# Fitting a minibinder to a DUF6795 protein

How does a small helical protein hold a surface that is oily in some places and charged in others? Our target, a DUF6795 domain-containing protein from Teredinibacter turnerae, offers strands that mix hydrophobic and basic side chains, beside a loop rich in prolines and acids. Covering the oily parts means bringing protein close to charges that need water or a partner.

The target: MNKKSPLIAILLIFLLLRESYAMSTNKFATDCLFSSISGVITQNGVPVVGATLKRSASKAHTSGEIVDEVTTDDKGYFSMPALYERNVIARVLPMEFAISQKIVLTYNGNEYDMWTGVKRKREENAEANGAPLIVQCDLTNERKLKQVNGNPIFSICTWGAEEDAALDIPPPEPDDE

The starting binder, 79 residues long: MLDLDGVTPRDVRQALRWGRAYFDKNHPDDLSEDDAIRRLANQAFDLYVGYTGKPANPALMEALFEAAKDEVAEMRAAQ

Every structure and binding effect here comes from calculation, with no measurement behind it. Each round edits the template, our best binder so far. Edits always refer to the binder.

## Round 1: L2K/M61K

With L2K/M61K, predicted binding is weaker, and we keep the starting template. Binder L2 has no steady target contact, and M61, in helix 3, only grazes target H61 and R120. A lysine near that arginine might be repelled, but the variant has no reliable pose to check.

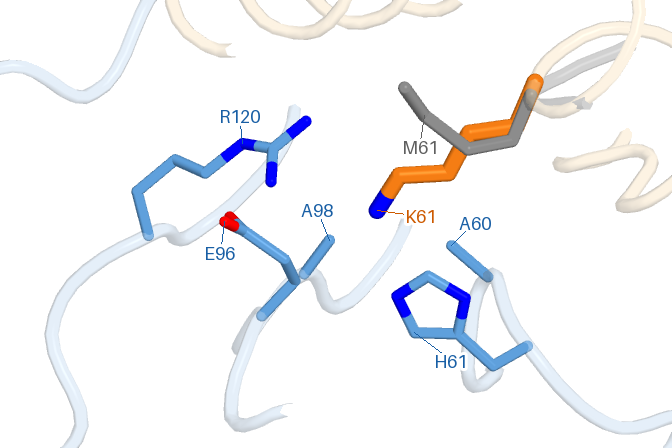
M61K overlaid on the earlier pose near target H61 and R120, with the old side chain gray, the new one orange and target residues blue. These views use one predicted model apiece and draw its polar contacts as dashes; the text follows the consensus of the predictions, so the two can differ.

## Round 2: D46N/L47M

D46N/L47M is predicted to be severely damaging. In the template's helix 2, D46 lies against target V118 and P152 and forms a salt bridge with R120, while L47 touches target L145. Asparagine keeps roughly the shape of aspartate but drops its charge. That is a plausible cause, though the new pose is uncertain and methionine may contribute.

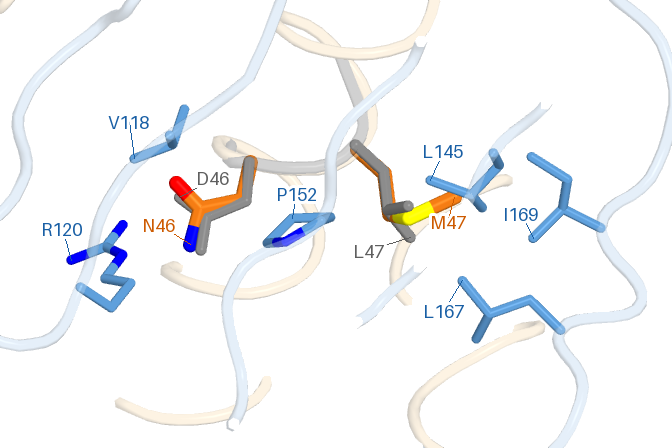
D46N/L47M overlaid on the earlier pose, with target V118, R120, L145 and P152.

## Round 3: Y51F/A56Y

The pair Y51F/A56Y is predicted to be beneficial and becomes the template. Without its hydroxyl, the helix 2 ring at 51 keeps target F154 and trades P172 for I169, oily company that should suit phenylalanine. Loop residue 56 still touches target A60. Binder Y22 and L47 also gain contacts with target G150 and P152, respectively. We cannot divide the credit between the edits.

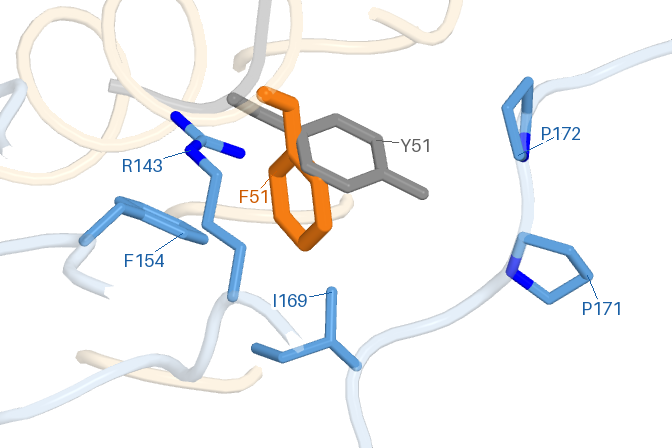
Y51F among target F154, I169 and P172.

## Round 4: Y22W/M61H/E66D

Y22W/M61H/E66D ranks lower, so the template stands. Binder Y22, in helix 1, touches target L145, Q147, P152 and L167 and hydrogen-bonds to the G150 backbone. Tryptophan keeps only L167, although binder Q43 gains a hydrogen bond to target Q147. Positions 61 and 66 make little or no contact before or after.

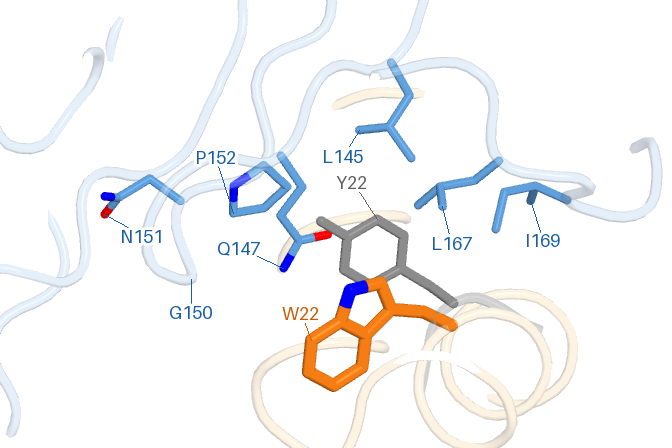
Y22W beside target L145, Q147, G150 and L167.

## Round 5: Y22W/F23Y/N26R

For Y22W/F23Y/N26R, predicted binding is stronger, and we carry all three forward. W22 again keeps only target L167, so that loss alone cannot explain round 4. Position 23 stays off the target. Further along helix 1, N26 only brushes target Q147, whereas arginine forms a salt bridge with D164. Binder Q43 also gains hydrogen bonds to target Q147 and the G150 backbone. These polar links may supply the advantage.

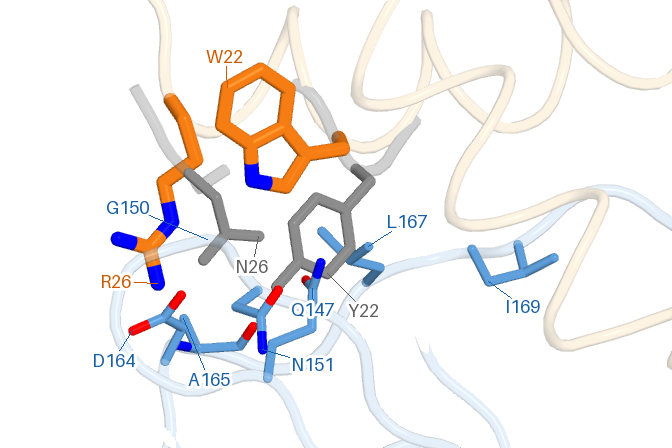
Y22W/N26R with target Q147, D164 and L167.

## Round 6: R17V/D46K/Y56E

R17V/D46K/Y56E is predicted to be strongly deleterious, and no dependable pose emerges. Valine cannot replace the salt bridge from R17, in helix 1, to target E173. Lysine at 46 would face target R120 with like charge, and glutamate replaces a ring resting on target A60 and A98. Any of these could hurt.

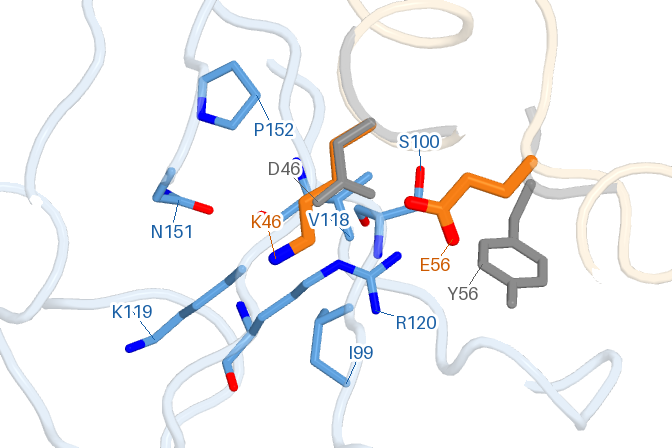
D46K/Y56E overlaid on the earlier pose, with target S100, V118 and R120.

## Round 7: Q43A/F45W

The helix 2 pair Q43A/F45W ranks far lower. Alanine gives up the hydrogen bonds to target Q147 and G150, while tryptophan, like F45 before it, merely skims target V118 and R120. Binder D46 and L47 also lose packing against target R120 and L145, suggesting that the helix sits less snugly.

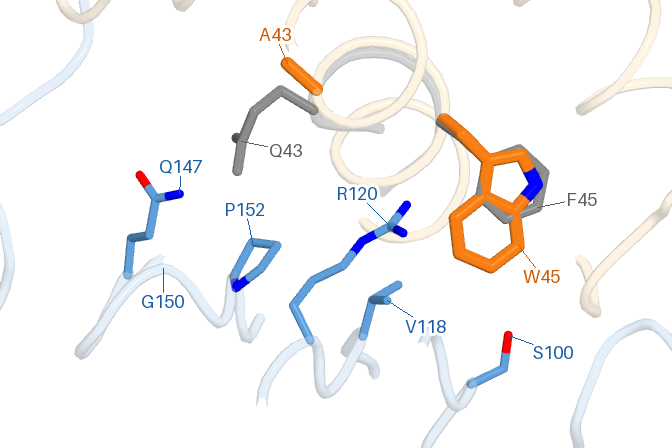
Q43A/F45W near target V118, R120, Q147 and G150.

## Round 8: R38H/G50Y

Predicted binding is much weaker with R38H/G50Y, and the pose is unresolved. Both sit in the template's helix 2, where R38 forms a salt bridge with target E96 and the G50 backbone hydrogen-bonds to target R143. Histidine is shorter than arginine and mostly uncharged, and tyrosine may not fit where glycine approaches so closely.

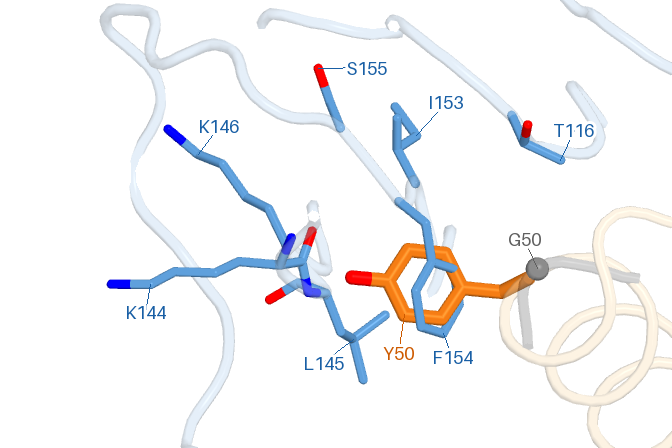
G50Y overlaid on the earlier pose, with target T116, L145 and F154.

## Round 9: R17A/Q43R/L47F

R17A/Q43R/L47F is predicted to be highly damaging. Alanine loses the grip of R17 on target P170, P171 and E173. Arginine at 43 exchanges hydrogen bonds for a position near the like charge of target R120. Phenylalanine at 47 keeps target L145 and reaches I169, but leaves P152 and F154. Both charge and fit probably suffer.

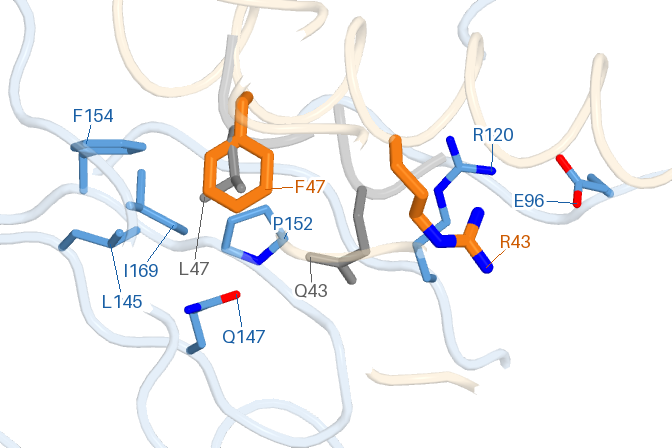
Q43R/L47F with target R120, L145, P152 and F154.

## Round 10: W22F/D46I/F51R

W22F/D46I/F51R ranks far below the template, and the model cannot place it reliably. The ring beside target L167 shrinks, the acid paired with target R120 disappears, and a charge replaces the ring against target F154 and I169. Leaving charges unpaired in an interface is a likely cost.

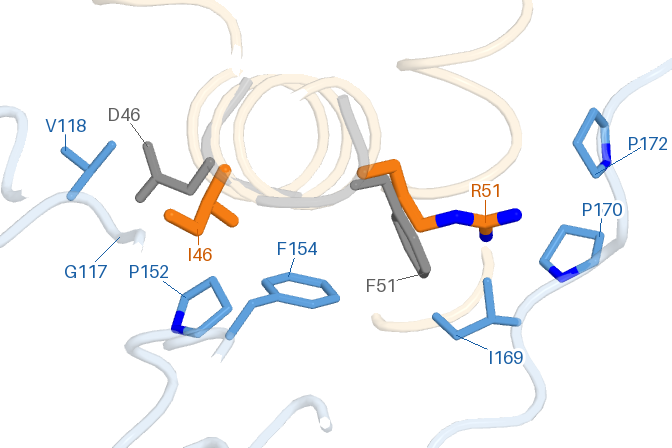
D46I/F51R overlaid on the earlier pose, with target V118, F154 and I169.

## Round 11: D3K/R26L/Q43W

D3K/R26L/Q43W is predicted to be advantageous and gives us a new template. Loop position 3 stays out of contact. Leucine at 26 gives up the salt bridge to target D164 and settles against G150. Tryptophan at 43 loses target Q147 but keeps a hydrogen bond to the G150 backbone. Meanwhile, binder W22 gains target L145, Q147 and G150, though W18 lets go of target P170. Better packing around G150 seems to outweigh the losses, but no edit is tested alone.

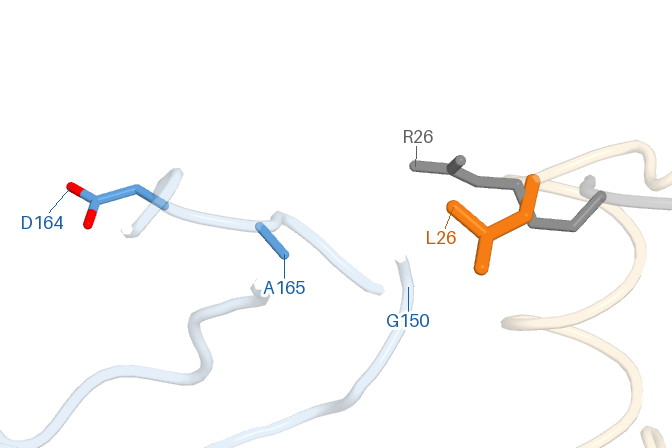
R26L with target G150, D164 and A165.

## Round 12: W18K/F45Q

With W18K/F45Q, predicted binding is far weaker. Binder W18, in helix 1, rests against target I169; lysine touches P172 instead. Position 45 remains marginal. Binder K25 and W43 also lose hydrogen bonds to the target backbone, so removing the large ring may loosen its surroundings.

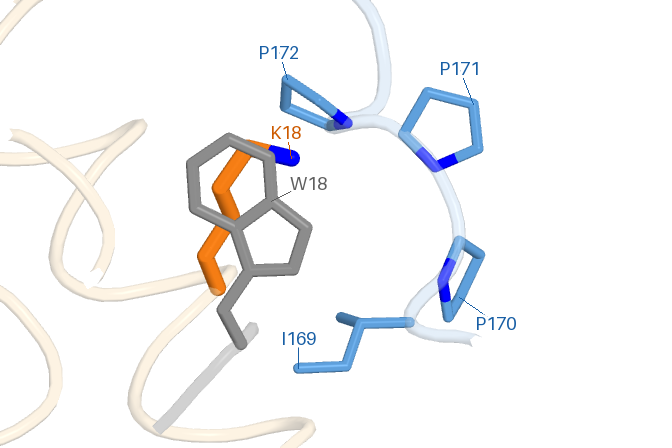
W18K beside target I169 and P172.

## Round 13: D5P/E74R

D5P/E74R is predicted to be neutral, and the template stays. Neither position, one in the opening loop and one in helix 3, holds the target before or after. Binder R10 loses its salt bridge to target D175, apparently at little cost.

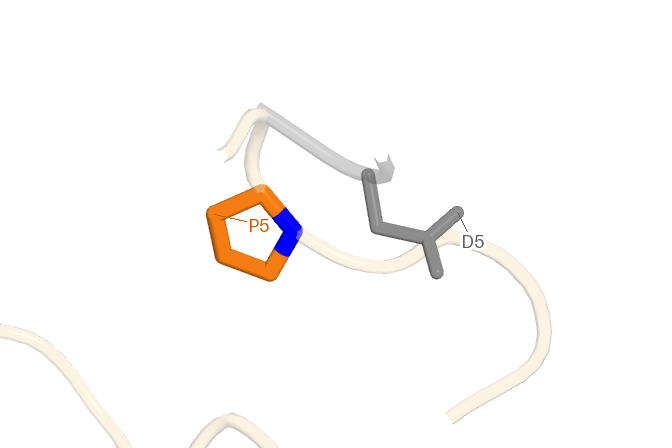
D5P, with the old binder overlaid on the new pose and no target residue close enough to draw.

## Round 14: L2K/W18K/E66D

The set L2K/W18K/E66D ranks much lower and has no trustworthy pose. Of the replaced residues, only W18 holds the target, through I169. That makes it the leading suspect, although the other two edits also appear in earlier, lower-ranking variants.

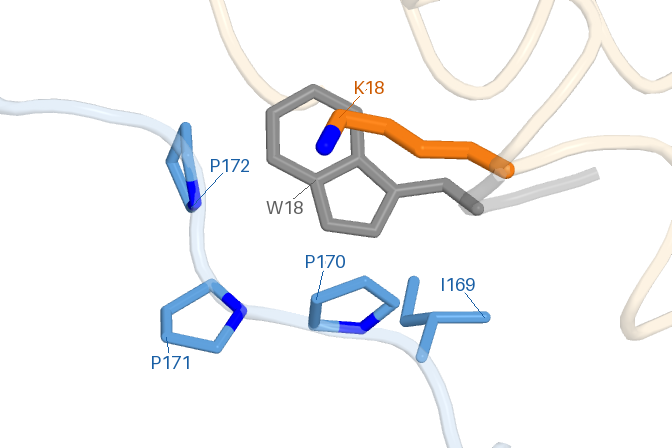
W18K near target I169, P170 and P172.

## Round 15: D5P/W18K/E66D

D5P/W18K/E66D is predicted to be very deleterious, again without a settled pose. D5P is tolerated in round 13, and binder E66 has no steady contact. Suspicion returns to lysine, a poor substitute for a broad ring against target I169.

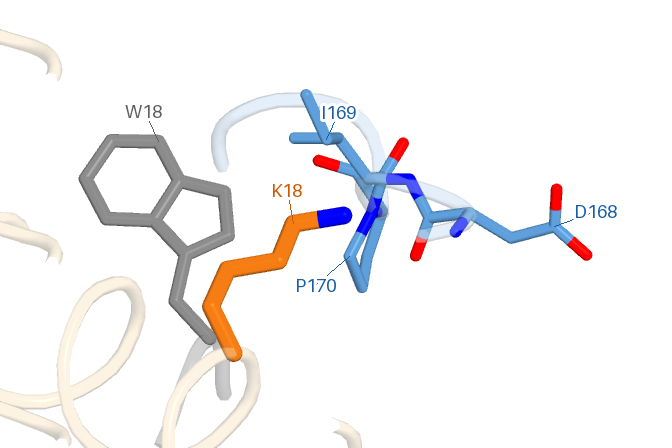
W18K overlaid on the earlier pose, with target D168, I169 and P170.

## Round 16: W18K/M61H/F65L

W18K/M61H/F65L leaves predicted binding much weaker and the pose in doubt. Binder M61 only grazes target R120, and F65 is off the interface, though it could matter for folding. W18K is never tested alone, but its large losses with varied partners point to the missing ring at target I169.

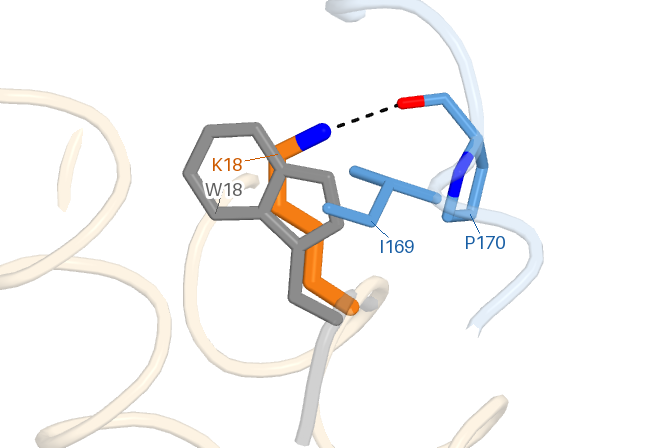
W18K with target I169 and P170.

## What this target asks of a binder

The best design comes from round 11 and differs from the start by D3K/Y22W/F23Y/N26L/Q43W/Y51F/A56Y. It ranks far higher than the starting binder, and its interface is predicted with confidence.

Its sequence: MLKLDGVTPRDVRQALRWGRAWYDKLHPDDLSEDDAIRRLANWAFDLYVGFTGKPYNPALMEALFEAAKDEVAEMRAAQ

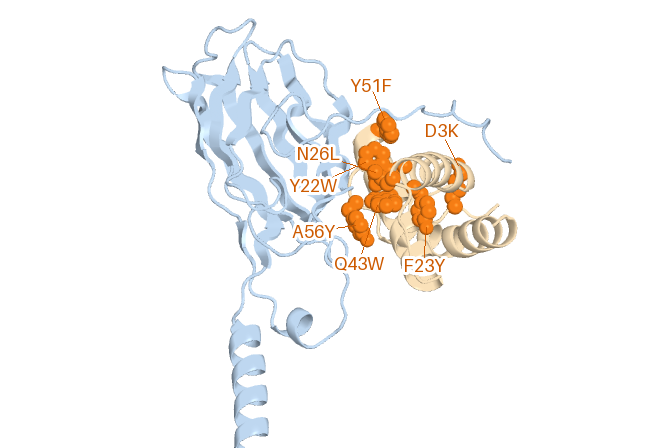
The final complex, with the target pale blue, the binder pale orange and side chains that differ from the start as orange spheres.

The predictions favor a hydrophobic face spanning helices 1 and 2. Binder W18 covers target I169, while W22, L47 and F51 together cover target L145, P152, F154 and L167. Around target G150, they favor leucine at binder position 26, with tryptophans at 22 and 43 hydrogen-bonding to its backbone. Binder Y56 adds a ring against target A60.

Beside that face, the predictions favor an acid at binder position 46 to pair with target R120, and glycine at 50, whose backbone meets target R143. Binder R17 and R38 are prudent to keep, since variants replacing them rank far lower, though neither appears among the final contacts.

What should we avoid? The lower-ranking variants warn against positive charge at binder positions 18, 43, 46 and 51, a neutral residue at 46, alanine at 43 and bulk at 50. Since edits always come in groups, each of these preferences remains an inference.